The binding site on the double-stranded DNA deaminase immunity protein of Burkholderia cenocepacia posed a mixed chemical problem. Its strands and loops set aromatic and aliphatic side chains among amides and acids, so a binder had to cover greasy surface without stranding polar groups.

Target sequence: MYADDFDGEIEIDEVDSLVEFLSRRPAFDANNFVLTFEESGFPQLNIFAKNDIAVVYYMDIGENFVSKGNSASGGTEKFYENKLGGEVDLSKDCVVSKEQMIEAAKQFFATKQRPEQLTWSEL

Starting binder, a 77-residue helical miniprotein: MLSEEQVKKIKEILEEVLKKSKDYKMTEAQVESMKSVLEKLEEKPDELIPIVLIQLLRMPGKLAREAIEKIKEIANQ

Computed backbone of the complex, before any changes:
Amino acid sequence: MYADDFDGEIEIDEVDSLVEFLSRRPAFDANNFVLTFEESGFPQLNIFAKNDIAVVYYMDIGENFVSKGNSASGGTEKFYENKLGGEVDLSKDCVVSKEQMIEAAKQFFATKQRPEQLTWSEL
Amino acid sequence: MLSEEQVKKIKEILEEVLKKSKDYKMTEAQVESMKSVLEKLEEKPDELIPIVLIQLLRMPGKLAREAIEKIKEIANQ
Repeated sequence: MYADDFDGEIEIDEVDSLVEFLSRRPAFDANNFVLTFEESGFPQLNIFAKNDIAVVYYMDIGENFVSKGNSASGGTEKFYENKLGGEVDLSKDCVVSKEQMIEAAKQFFATKQRPEQLTWSEL
Repeated sequence: MLSEEQVKKIKEILEEVLKKSKDYKMTEAQVESMKSVLEKLEEKPDELIPIVLIQLLRMPGKLAREAIEKIKEIANQ
């Protein structure tokens, strides 16, 4: 599986390596992960992570989903696009735990399909 | 919440990105994905802007980063 973060691209072929990779926070207590099996980059998981929270996108051509969290408070949470910053504000309604993000990524690694362990909003 | 004017300006930027897709070094898959997002952008602008930014972040070079900054400036008015 191709995997990219703030520090570049690696290839992951074991679940333990995936879990270790998803724990990396190179800057701002944050990371942005891109996980895909395809050279085209679709389908992919695109994950914004900060501290113990995340927002997860499942993206394919013509088909995009975002994680749905348990919060109904409204407002935004700040995430980062790269090691130099690049702030992005994402809806708190999309925020899930780091543990939920890791379990979703493990399911994507195993099945190559949209993880069923998250609730999704279709975009 | 993005206004109709903000969405129109962002849409114009994305139409130019697609028009100059070779200058952005876009793959065929990236072009088709961006076109699909652009078709829905007026319907779900707040939800689709992060998808637009994600797609631009996967493009190499300075042009894509300039487009990202312009979109963010418009969105933060």

However plausible, all structures and binding effects here were computed, not measured.

## Variant 1: positions 50 and 54

In the binder's third helix, proline 50 was mutated to tyrosine and isoleucine 54 to methionine. Pro50 had touched target Leu90, and Ile54 target Asn46, Phe48, Tyr57 and Met59. The modelled interaction got weaker. Tyr50 added contacts with target Val88 and the Asp89 backbone, but Met54 missed Phe48, perhaps fitting less well than branched isoleucine.

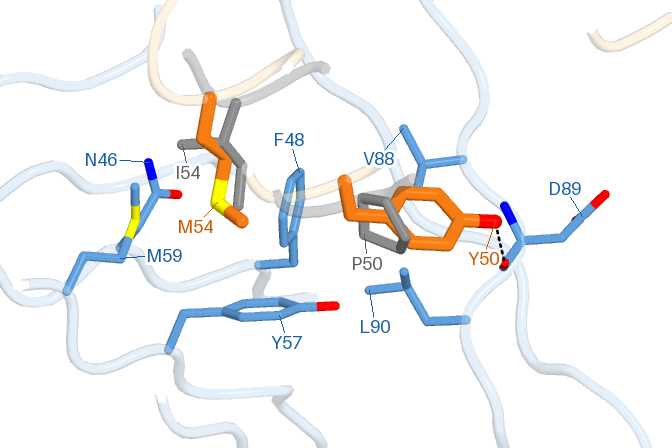
Isoleucine 54 to methionine and proline 50 to tyrosine near target Phe48 and Leu90, with old side chains gray, new ones orange and target residues blue. These views use one predicted model apiece and draw its polar contacts as dashes; a bond that most other predictions lack is treated as absent in the text.

## Variant 2: positions 33, 50 and 58

Serine 33 went to alanine, proline 50 to isoleucine and arginine 58 to glutamine. They had touched target Phe42, Leu90 and, faintly, Val34, respectively. A large predicted loss followed. The binder shifted, with Gln58 hydrogen-bonding to target Glu81 and Ile50 left without a steady partner. No single mutation could be blamed.

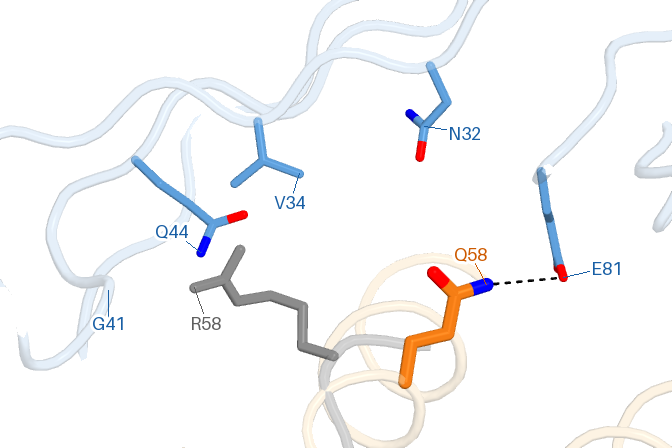
Arginine 58 to glutamine near target Val34 and Glu81.

## Variant 3: position 58

Arginine 58, which grazed target Val34, was changed to tryptophan. This was predicted to destabilize the complex greatly. Trp58 lay against target Val34, Gly41 and Gln44, but binder Ile51 lost target Leu123 and binder Ile54 lost target Tyr57. The bulky ring may have disturbed packing along the helix.

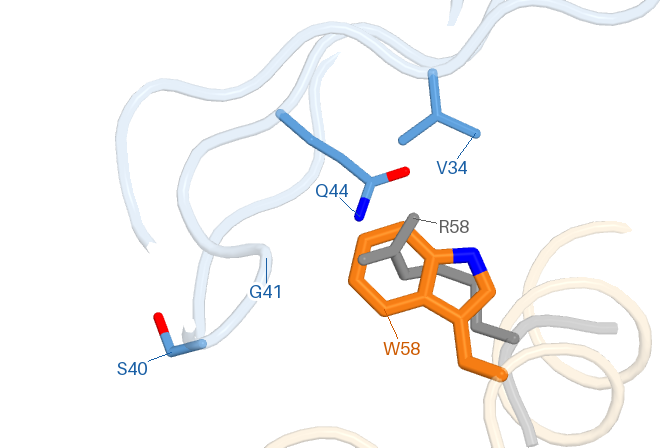
Arginine 58 to tryptophan beside target Val34, Gly41 and Gln44.

## Variant 4: position 16

Glutamate 16, in the first helix and without a steady target partner, went to aspartate. Predicted binding was essentially unchanged. Asp16 also found no partner, which probably explained the indifference.

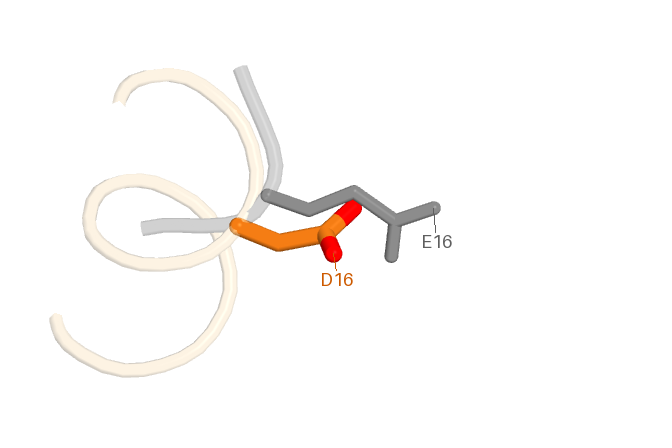
Glutamate 16 to aspartate, with no target residue nearby.

## Variant 5: positions 36 and 54

Serine 36, which brushed target Gly62, went to leucine, and isoleucine 54, seated against target Phe48 and Tyr57, to lysine. The variant was predicted to bind far more weakly, and could not be placed reliably. A charge on the aromatic patch was a plausible cause, though Leu36 may have contributed.

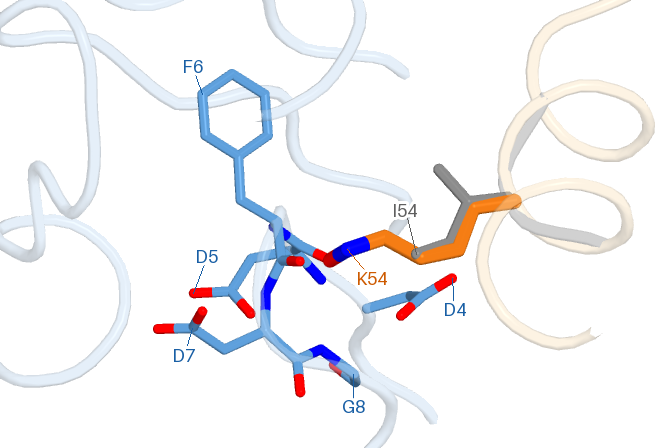
Isoleucine 54 to lysine near target Asp4 to Gly8, with the parent overlaid on the new pose.

## Variant 6: positions 40, 51 and 54

Lysine 40 went to tryptophan, isoleucine 51 to glycine and isoleucine 54 to serine. Lys40 had skimmed target Gly62 and Leu123, while both isoleucines had covered target Tyr57 and Met59. The modelled interaction got much weaker. No dependable binding arrangement emerged, probably because glycine and serine offered too little nonpolar surface, although Trp40 was not tested separately.

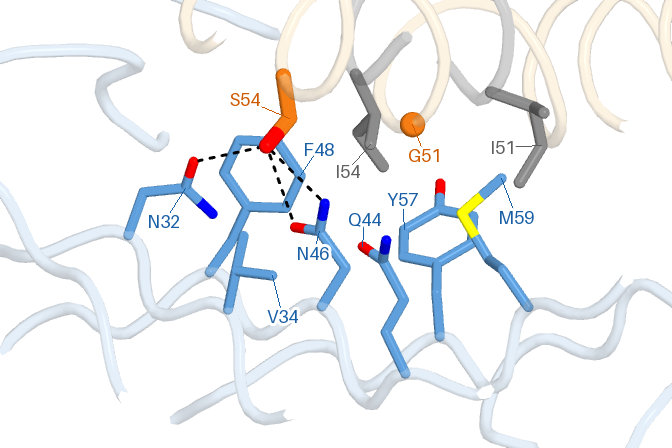
Isoleucine 54 to serine and isoleucine 51 to glycine near target Phe48, Tyr57 and Met59.

## Variant 7: positions 27 and 33

Threonine 27, a loop residue lacking steady target contact, went to asparagine, and serine 33, against target Phe42, to alanine. The predicted gain was large, and this variant replaced the starting design as the parent. Asn27 hydrogen-bonded to the target Ser40 backbone, Ala33 stayed on Phe42, and binder Ala29 reached target Ile61. The amide may have anchored the loop while alanine suited the aromatic ring better than serine, but their shares were unresolved.

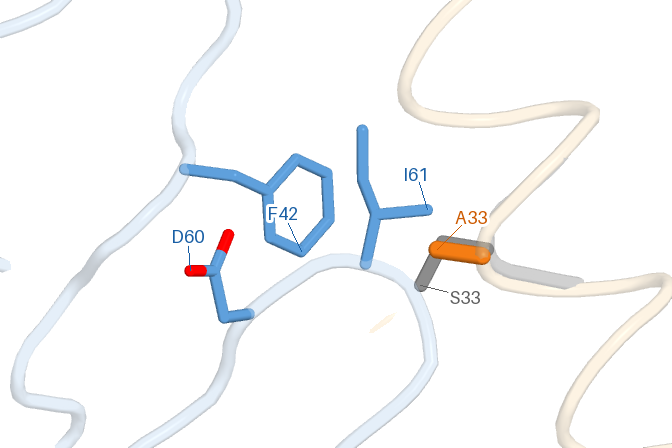
Serine 33 to alanine beside target Phe42 and Ile61.

## Variant 8: positions 32, 33 and 44

Glutamate 32 went to isoleucine, alanine 33 to valine and lysine 44 to valine. Glu32 had grazed target Ile61, Ala33 had met target Phe42, and Lys44 had held target Leu123 and the Glu122 backbone. Predicted binding stayed level with the parent. Ile32 and Val33 both reached Ile61, but the binder shifted and the Glu122 hydrogen bond vanished, suggesting an even trade.

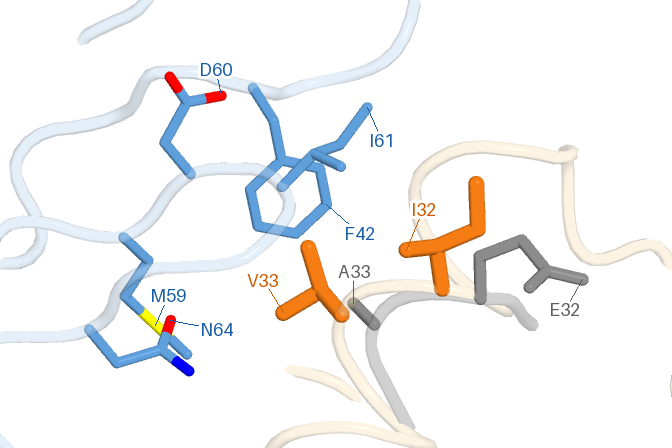
Alanine 33 to valine and glutamate 32 to isoleucine near target Phe42 and Ile61.

## Variant 9: position 57

Leucine 57, resting on target Glu81, was mutated to phenylalanine. This variant was predicted to bind slightly more tightly and became the parent. The ring kept Glu81 and added target Val88. That extra coverage apparently outweighed a lost salt bridge between binder Lys72 and Glu81.

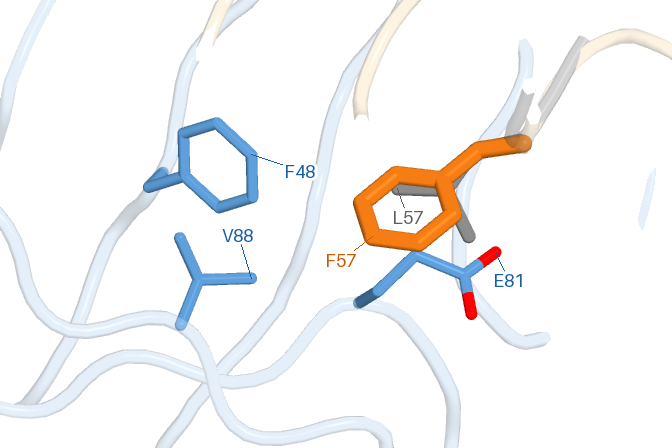
Leucine 57 to phenylalanine among target Phe48, Glu81 and Val88.

## Variant 10: positions 47, 51 and 57

Glutamate 47 went to valine, isoleucine 51 to tyrosine and phenylalanine 57 to valine. Their target partners had included Leu123, Met59 and Val88, respectively. The modelled interaction hardly changed. In a shifted pose, Val47 reached target Tyr57 and Val66, and Tyr51 hydrogen-bonded to target Gln44, possibly compensating for the smaller Val57 losing Val88.

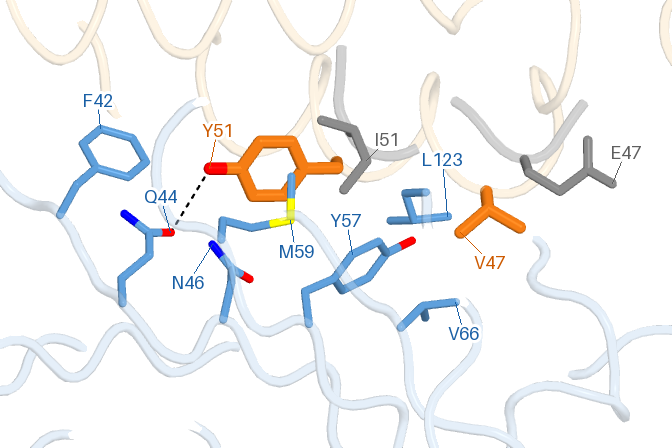
Isoleucine 51 to tyrosine and glutamate 47 to valine near target Gln44, Tyr57 and Leu123.

## Variant 11: positions 33 and 57

Alanine 33, on target Phe42, went to glutamine, and phenylalanine 57, on target Glu81 and Val88, to alanine. Together they were predicted to destabilize the complex severely. Gln33 hydrogen-bonded to target Asn64, but the binder moved and Ala57 held nothing steadily. Crowding at 33, lost coverage at 57, or both could have been responsible.

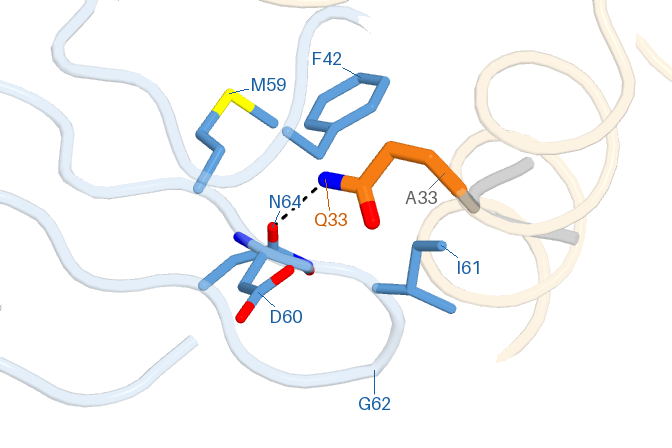
Alanine 33 to glutamine near target Phe42 and Asn64.

## Variant 12: positions 29 and 50

Alanine 29, touching target Phe42 and Ile61, went to tyrosine, and proline 50, touching target Leu90, to leucine. Neither a clear gain nor a loss was predicted. Leu50 kept Leu90. Tyr29 added target Ser40, but binder Asn27 lost its hydrogen bond there, perhaps cancelling any benefit.

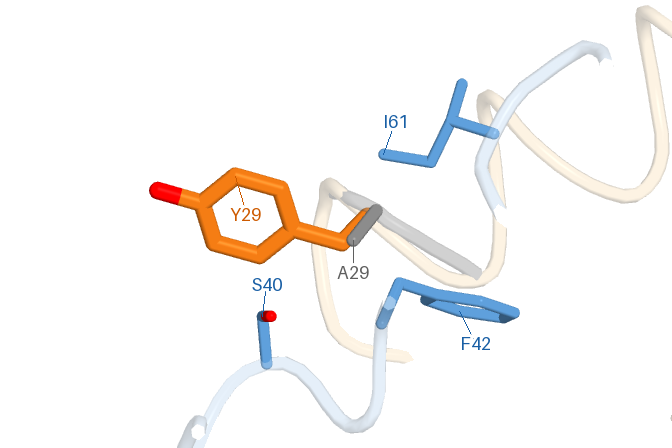
Alanine 29 to tyrosine beside target Ser40, Phe42 and Ile61.

## Variant 13: positions 40 and 50

Lysine 40, in marginal contact with target Gly62 and Leu123, went to tyrosine, and proline 50, on target Leu90, to asparagine. The predicted loss was large, and the binder's placement became uncertain. A polar amide may have suited the leucine surface poorly, though an aromatic residue at 40, as in variant 6, was also suspect.

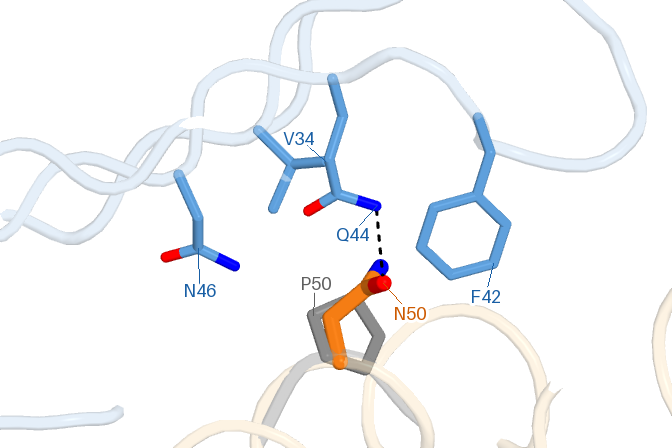
Proline 50 to asparagine near target Phe42 and Gln44, with the parent overlaid on the new pose.

## Variant 14: positions 36, 50 and 55

Serine 36 went to asparagine, proline 50 to isoleucine and glutamine 55 to methionine. Pro50 had rested on target Leu90, while Ser36 and Gln55 had only brushed target Gly62 and Met59, respectively. The modelled interaction got slightly stronger, and all three were carried forward. Asn36 hydrogen-bonded to the target Ile61 backbone, Ile50 spanned target Tyr57 and Leu90, and binder Phe57 reached target Phe48. These seemed likelier contributors than Met55, which remained peripheral.

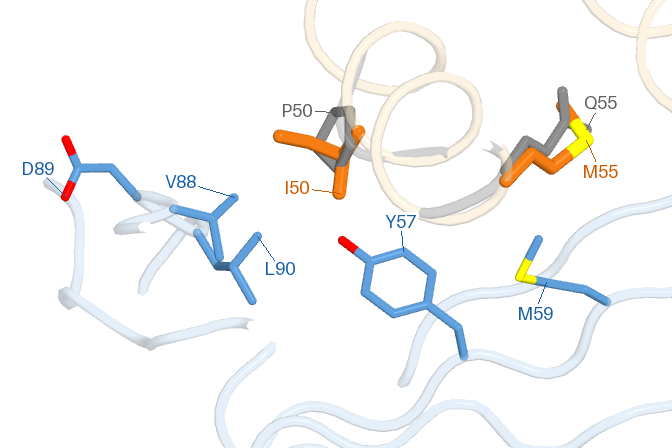
Proline 50 to isoleucine and glutamine 55 to methionine near target Tyr57, Met59 and Leu90.

## Variant 15: positions 27 and 50

Asparagine 27, bonded to the target Ser40 backbone, reverted to threonine, and isoleucine 50, on target Tyr57 and Leu90, to proline. The variant was predicted to bind more weakly. Thr27 made no steady contact and Pro50 kept only Leu90, suggesting that the hydrogen bond, the wider packing or both had mattered.

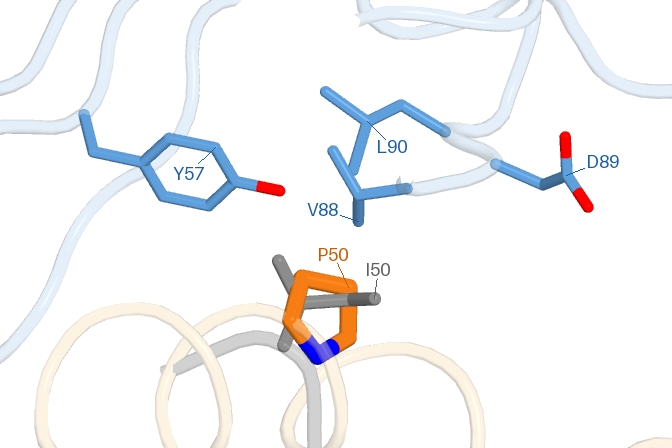
Isoleucine 50 to proline near target Tyr57 and Leu90.

## Variant 16: positions 30, 32 and 58

Glutamine 30 went to tyrosine, glutamate 32 to valine and arginine 58 to histidine. Gln30 had grazed target Phe42, Glu32 had lain on target Ile61, and Arg58 by now formed a salt bridge with target Asp4. The result was a predicted loss. Tyr30 and His58 hydrogen-bonded to target Gln44 and Asn46, respectively, apparently too little to repay the lost salt bridge and reduced contact with Ile61.

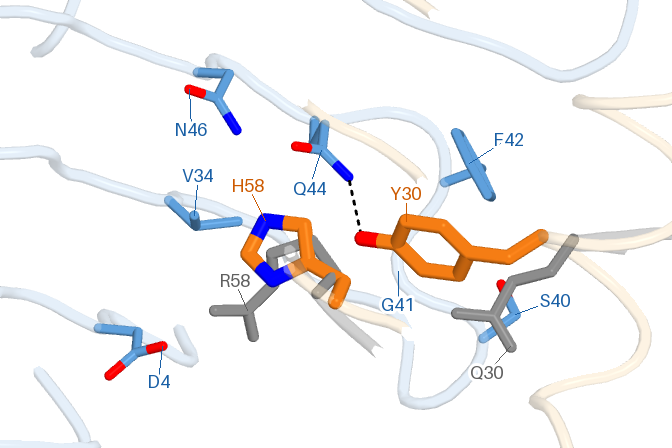
Arginine 58 to histidine and glutamine 30 to tyrosine near target Asp4, Phe42, Gln44 and Asn46.

## Variant 17: positions 57, 58 and 65

Phenylalanine 57 went to arginine, arginine 58 to glutamine and arginine 65 to lysine. Phe57 had touched target Phe48 and Glu81, and the arginines had formed salt bridges with target Asp4 and Glu81, respectively. Predicted binding was about the same. Lys65 had no steady partner, but new hydrogen bonds may have compensated, from Arg57 to target Asn32 and the Glu81 backbone and from Gln58 to target Gln44.

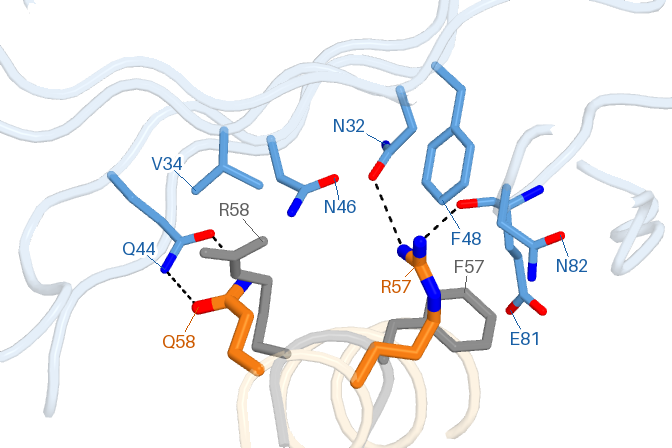
Phenylalanine 57 to arginine and arginine 58 to glutamine near target Asn32, Gln44 and Glu81.

## What the predictions favored

Variant 14 was the best design, predicted to bind far more tightly than the start. It carried Asn27, Ala33, Asn36, Ile50, Met55 and Phe57.

Final sequence: MLSEEQVKKIKEILEEVLKKSKDYKMNEAQVEAMKNVLEKLEEKPDELIIIVLIMLFRMPGKLAREAIEKIKEIANQ

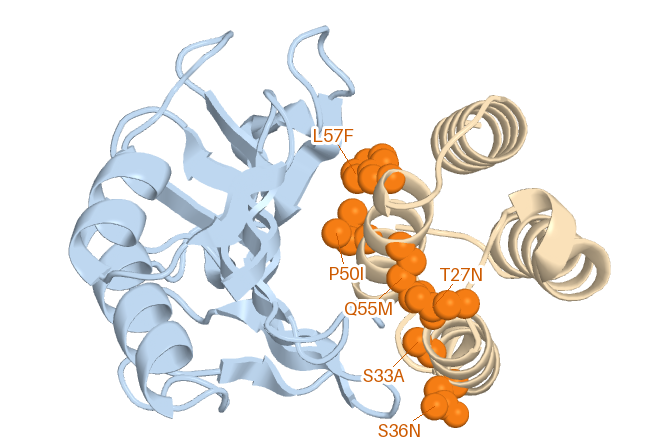
The final complex, with the target pale blue, the binder pale orange and side chains differing from the start as orange spheres.

The predictions favored a nonpolar third-helix face, with binder Ile50, Ile51 and Ile54 covering target Phe48, Tyr57, Met59 and Leu90, and phenylalanine slightly ahead of leucine at 57. Beside this core, they favored a small nonpolar binder residue at 33 against target Phe42, and asparagines at 27 and 36 bonding to target loop backbones. Binder Arg58 and Arg65 paired with target acids but appeared replaceable when other polar contacts formed.

Binder changes to avoid, mostly inferred from combined mutations, were polar or charged residues at 50 and 54, glycine at 51, alanine at 57, glutamine at 33, and aromatic rings at 40 or 58. New contacts seldom brought a predicted gain when existing packing was disturbed.